# Nanobody variants against a ribbon-helix-helix protein

Target, a bacterial ribbon-helix-helix domain-containing protein: MCHIYASTDPAEYEQITRSVRLHGAVTSVRLERRFWAVLEELAESEGTGLPKFLETLHDEASALHGEVGNFASLLRVVCATYLDRVKQPGRRQVA

Starting nanobody, numbered sequentially along the chain: AVQLQASGGGFVQPGGSLRLSCAASGFGSIIIGMGWFRQAPGKEREFVSYIQLIRSITYYEDSVKGRFTISRDNSKNTVYLQMNSLRAEDTATYYCAAEVISLATLQPVVYWGQGTQVTVSS

Co-folded model of the target and the binder:
């Protein structure tokens, strides 16, 4: 199985900026298209829309850390952790 | 923090069936998947089954494959374990577990529910 980035569709890493509402304040979040797709999957699995998912995630992260200095960076790490876990089939043990 | 509520255990004769349920609740984590482990007295806890919630990809320990089926409710963070053709060797306390991404550490973490007893006896 090949994991070479050179075979990746260029559209996957196109950066897309979206405005995100966080309790009345609007902030811009710039992420690669692939990460937006992963966040959509995560929101769907939680039974929510992406805007609500992002607001909830920001609130929970803020409660844990006091404030979120770089929300885009946090979102990328969440996506990376998720992708790493879903790519390890077979012996994924909940222990 | 994620809280897990497991139910559906009981007494059953060999060859019988039971259905376990596990409901996840709480926030502060992103649930990646849920699964079941079991522990018989005097033995180590062993893996039974796991389902990845996003794409419903399932995994089974070899000894239960073909007899047990894990599934999820698409509208809820609830998973089920349908146990058919039960044998005495399936007698154990069954524990639900959830694999999550912790927002505090951004690392995978596992939460455990309280066990539910399954006893297969004549």
């Amino acid at each position: 199985m090949c994991h070479i980035y050179a075979s990746t569709d260029p559209a996957e890493y196109e950066q897309i900026t979206r405005s995100v509402r966080l309790h009345g304040a609007v902030t811009s979040v710039r992420l690669e298209r692939r990460f937006w797709a992963v966040l959509e999957e995560l929101a769907e699995s939680e039974g929510t829309g992406l805007p609500k998912f992002l607001e909830t995630l920001h609130d929970e992260a803020s409660a844990l850390h006091g404030e979120v200095g770089n929300f885009a960076s946090l979102l990328r790490v969440v996506c990376a952790t998720y992708l790493d876990r879903v790519k390890q089939p077979g012996r994924r043990q909940v222990a | 923090a994620v809280q897990l509520q497991a139910s559906g255990g009981g007494f059953v004769q060999p060859g019988g069936s039971l259905r376990l349920s596990c409901a996840a609740s709480g926030f502060g984590s992103i649930i990646i998947g849920m699964g079941w482990f079991r522990q018989a007295p005097g033995k180590e806890r062993e893996f039974v089954s796991y389902i990845q919630l996003i794409r419903s990809i399932t995994y089974y320990e070899d000894s239960v494959k073909g007899r047990f089926t894990i599934s999820r409710d698409n509208s809820k963070n609830t998973v089920y374990l349908q146990m058919n053709s039960l044998r005495a060797e399936d007698t154990a306390t069954y524990y639900c577990a959830a694999e999550v991404i912790s927002l505090a550490t951004l690392q995978p973490v596992v939460y455990w529910g309280q066990g539910t007893q399954v006893t297969v006896s004549s």

All structures and binding effects here come from computation, not experiment.

## The CDR loops on the target surface

What happens when binder Leu103, in CDR3, changes to Phe?

Result: The substitution is predicted to impair binding. Leu103 rests against target Leu57 and Glu60 and shares a backbone hydrogen bond with target His65. Phe cannot be placed reliably, and its rigid ring may be too bulky for this helical surface.

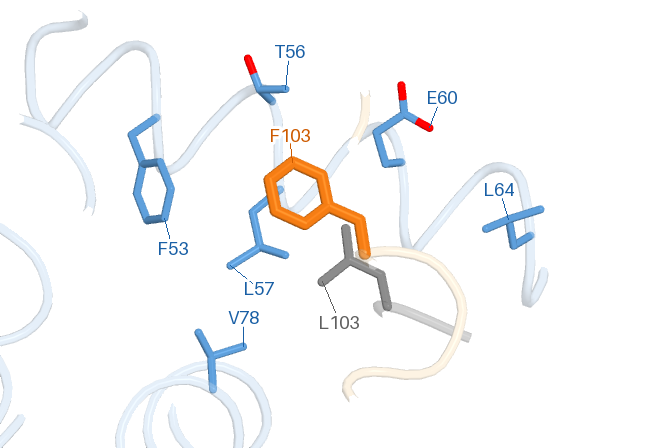
Leu103 (gray) to Phe (orange), with target Phe53, Leu57, Glu60 and Leu64 in blue. Each close-up shows one of several predicted models, with close polar atoms joined by dashes; a bond that most other predictions lack is treated as absent in the text.

How does Ser29 to Gln, in CDR1, fare?

Result: It is predicted to be neutral. Ser29 only grazes target Glu46 and Glu60, and Gln grazes Glu46 alone, so neither seems to contribute much.

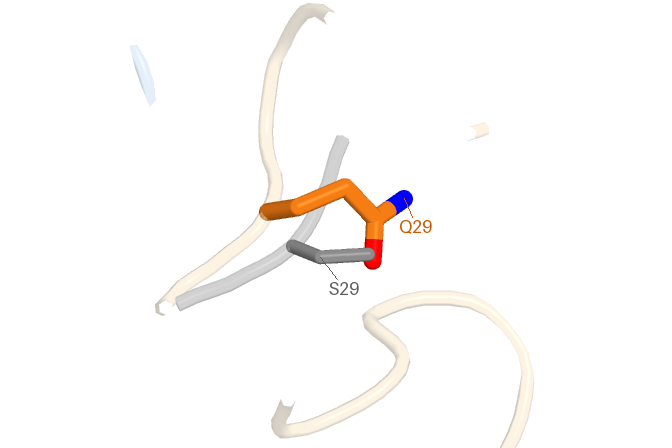
Ser29 to Gln, with no target residue near enough to draw.

What does Glu99 to His do in CDR3?

Result: This variant comes out far behind in the prediction. Glu99 forms a salt bridge with target Arg85. The pose with His is uncertain, but losing the negative charge is a likely cause.

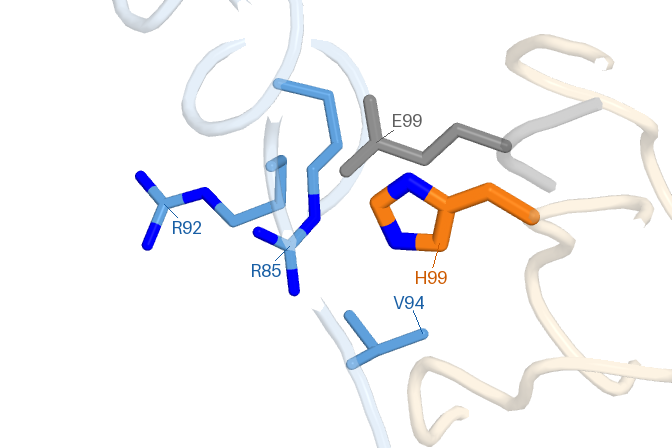
Glu99 to His, near target Arg85, Arg92 and Val94.

What about Tyr59 to Ile, in CDR2?

Result: Ile is predicted to be tolerated. Tyr59 lies against Pro89 and Gly90 in a target loop, while Ile merely brushes Gly90. The ring's contact appears dispensable.

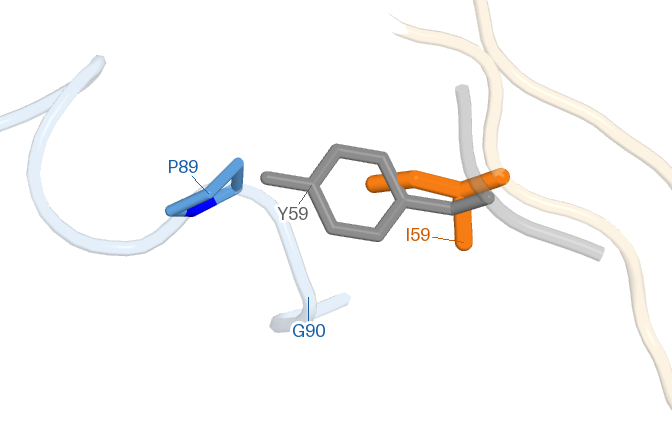
Tyr59 to Ile, beside target Pro89 and Gly90.

How does Ile32 to Leu, in CDR1, compare with the baseline?

Result: The two come out level in the prediction. Leu keeps the contact with target Arg85 and adds Tyr82. Meanwhile, binder Phe27 loses target Glu60 and binder Gln52 loses target Val86, possibly offsetting the gain.

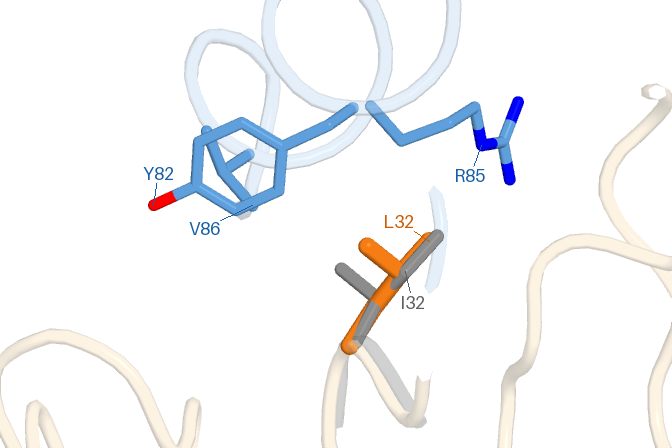
Ile32 to Leu, with target Tyr82, Arg85 and Val86.

What follows from Leu103 to His, in CDR3?

Result: It is predicted to be severely damaging. Leu's packing against target Leu57 and Glu60 gives way to an uncertain pose. His fares worse than Phe, perhaps because it adds polarity to an awkward ring shape.

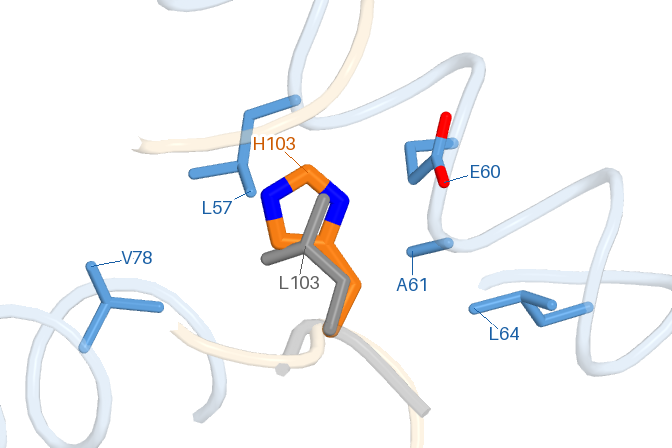
Leu103 to His, among target Leu57, Glu60, Ala61 and Leu64.

## CDR2 and neighboring CDR1

What happens when binder Ile54, in CDR2, changes to Val?

Result: Val is predicted to improve binding greatly, and this variant becomes the baseline. Though one carbon smaller, Val keeps the contacts with target Glu41, Ser45 and Tyr82 and adds Leu42. Binder Phe27 also gains target Leu64. The shorter side chain may let the nanobody settle closer to the helices.

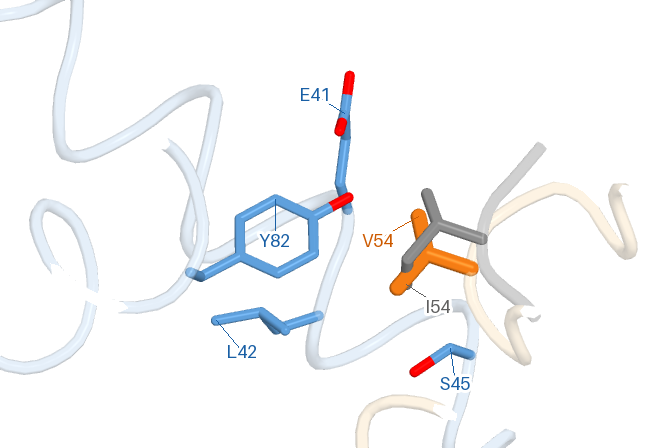
Ile54 to Val, with target Glu41, Leu42, Ser45 and Tyr82.

How does Ile30 to Phe, in CDR1, fare?

Result: The prediction puts it far behind the baseline. Ile30 nestles against hydrophobic target Leu57 and Val78. Phe is hydrophobic too but yields no dependable pose, which suggests a problem of size or shape.

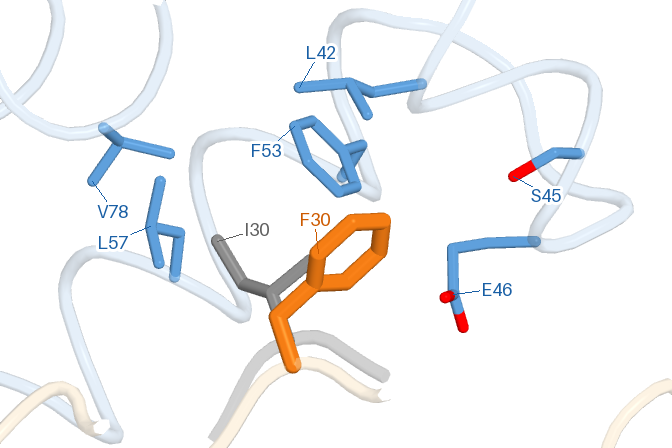
Ile30 to Phe, among target Leu42, Phe53, Leu57 and Val78.

What does Tyr50 to Thr do in CDR2?

Result: It is predicted to be beneficial and is carried forward. In the baseline, Tyr50 touches target Gln93, whereas Thr makes no consistent target contact. The benefit may be indirect: binder Phe37, in the framework, takes up the Gln93 contact, and binder Ala104 gains a backbone hydrogen bond with target His65.

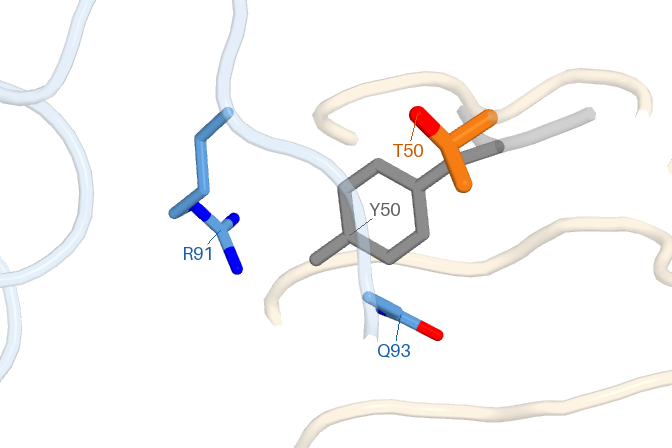
Tyr50 to Thr, near target Arg91 and Gln93.

What about Ile30 to Leu, in CDR1?

Result: Predicted binding is about unchanged, so Ile stays. Leu trades target Leu57 and Val78 for Leu42, Glu46 and Phe53, while binder Phe37 and Phe47 lose target Gln93 and Arg92, respectively. The site seems to accept either aliphatic shape.

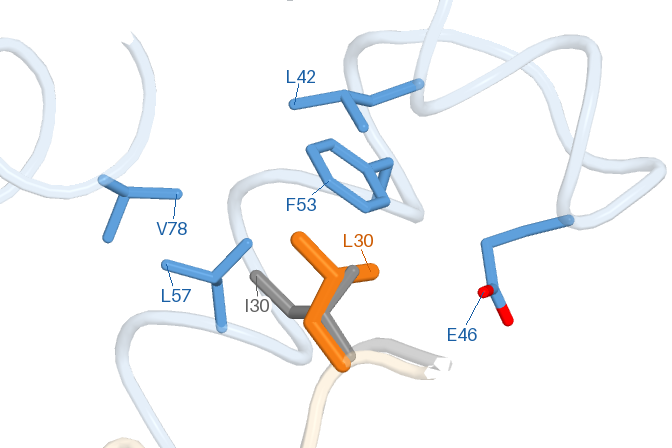
Ile30 to Leu, with target Leu42, Glu46, Phe53, Leu57 and Val78.

## Hydrophobic and acidic patches on the helices

What is the effect of Leu103 to Glu, in CDR3?

Result: Glu is predicted to be strongly deleterious. Leu103 contacts target Leu57 and His65, but the variant's contacts cannot be assigned. A negative charge probably sits poorly beside hydrophobic Leu57 and may be repelled by target Glu60.

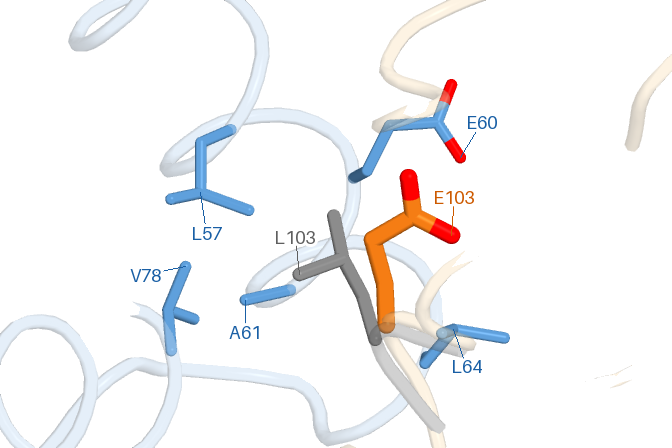
Leu103 to Glu, near target Leu57, Glu60 and Leu64.

How does Ile30 to Tyr, in CDR1, compare?

Result: It is predicted to impair binding sharply. No reliable arrangement replaces Ile's fit against target Leu57 and Val78. With Phe also far behind and Leu tolerated, aromatic bulk is a likelier cause than the hydroxyl group.

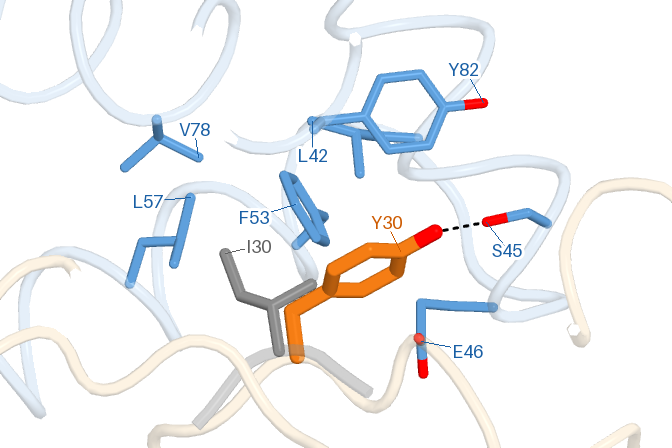
Ile30 to Tyr, among target Phe53, Leu57, Val78 and Tyr82.

What happens when binder Arg55, in CDR2, changes to Lys?

Result: The substitution is predicted to be neutral. Arg55 forms a salt bridge with target Glu41, which Lys hardly reaches, and binder Phe37 loses target Gln93. The contacts do not explain why these losses cost so little.

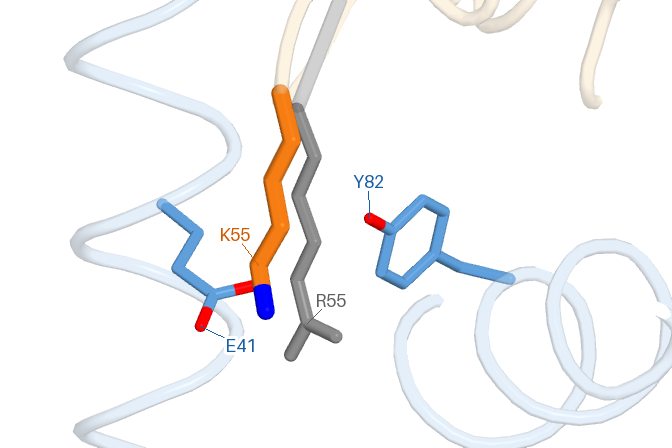
Arg55 to Lys, beside target Glu41 and Tyr82.

What does Ile31 to Asn do in CDR1?

Result: The prediction leaves it even with the baseline. A glancing contact with target Glu46 becomes a backbone hydrogen bond, but binder Ala104 loses its bond with target His65. The two effects may cancel.

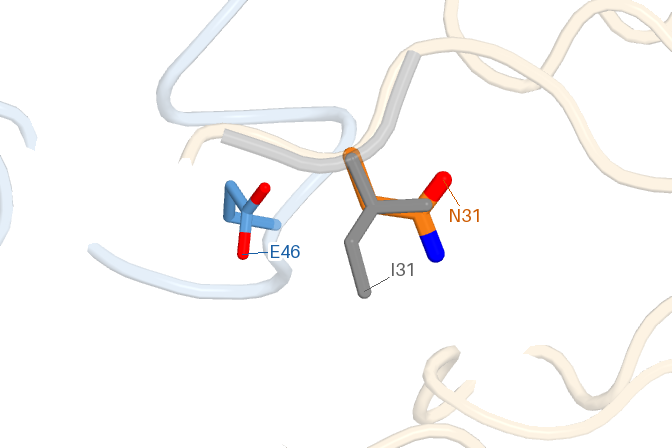
Ile31 to Asn, next to target Glu46.

## CDR3 and CDR2 along the helices

How does Pro108 to Ala, in CDR3, fare?

Result: It is predicted to be advantageous and joins the baseline. Both residues lie against target Arg85, and binder Phe37, Gln52 and Trp112 lose target Gln93, Val86 and Ala95, respectively. These contacts do not account for the gain, though removing proline's backbone constraint might let the loop relax.

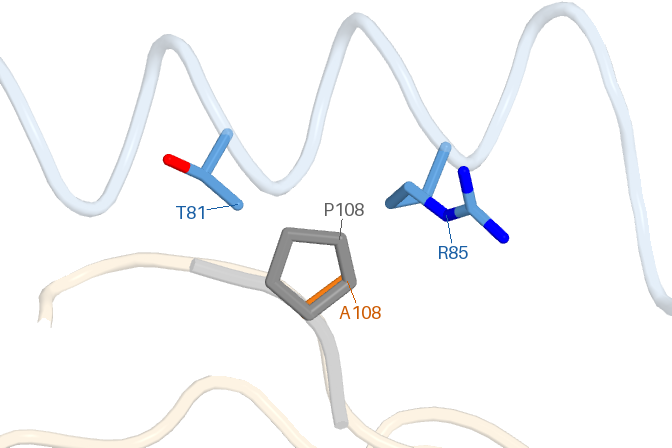
Pro108 to Ala, with target Thr81 and Arg85.

What about Ala104 to Leu, also in CDR3?

Result: Leu is predicted to be tolerated, without benefit, so Ala stays. A backbone hydrogen bond with target His65 gives way to packing against target Leu64, apparently an even exchange.

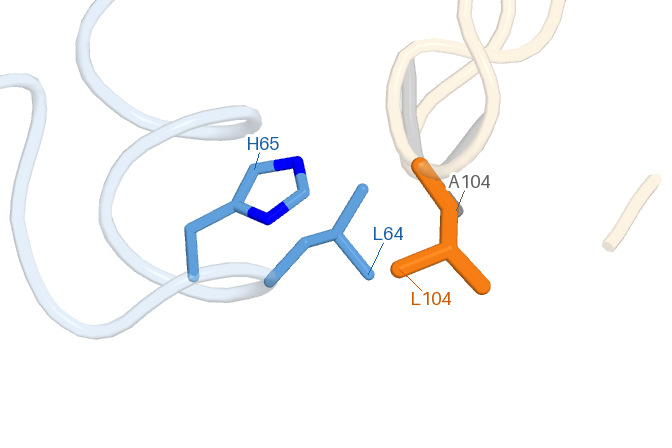
Ala104 to Leu, beside target Leu64 and His65.

What is the effect of Val54 to Leu, in CDR2?

Result: This variant comes out behind in the prediction. Leu retains target Glu41 and Tyr82 but loses Ser45, although binder Gln52 regains target Val86. Both Ile and Leu trail Val, suggesting that space here is tight.

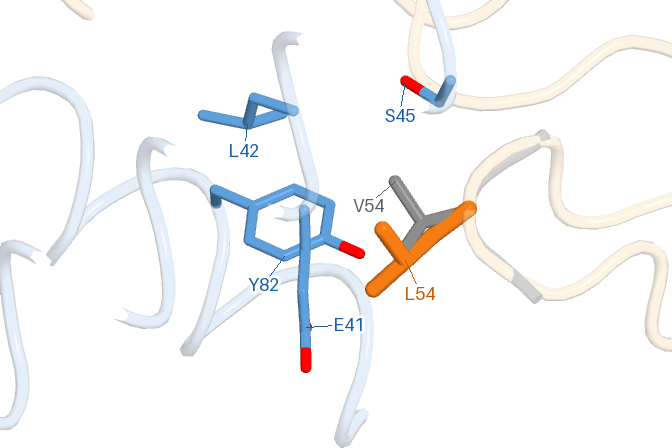
Val54 to Leu, with target Glu41, Leu42, Ser45 and Tyr82.

## The whole interface

The best design carries Ile54 to Val, Tyr50 to Thr and Pro108 to Ala. It comes out far ahead of the start in the prediction, with a confidently modelled interface.

Final nanobody: AVQLQASGGGFVQPGGSLRLSCAASGFGSIIIGMGWFRQAPGKEREFVSTIQLVRSITYYEDSVKGRFTISRDNSKNTVYLQMNSLRAEDTATYYCAAEVISLATLQAVVYWGQGTQVTVSS

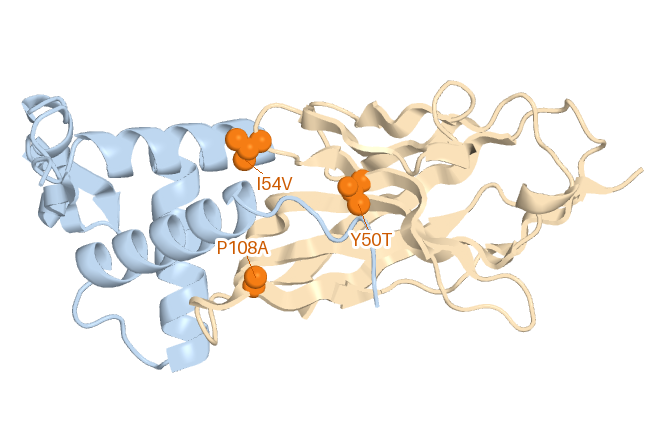
The final complex, with the target pale blue, the binder pale orange and the substituted side chains as orange spheres.

What does this target want from a binder?

The predictions favor closely fitting aliphatic side chains against the target's helices: Leu at binder position 103, Ile or Leu at 30, and compact Val at 54. They also favor acidic Glu99 opposite target Arg85. Binder Ile101 and Leu106 extend the modelled interface over target Val77, Thr81 and Tyr82, though no variant tests them.

Thr is preferred to Tyr at binder position 50, and Ala to Pro at 108, probably for indirect reasons. Positions 29, 31, 32, 55, 59 and 104 each accept the one alternative tried. The predictions argue against aromatic rings at 30, rings or negative charge at 103, side chains larger than Val at 54, and giving up the salt bridge at 99.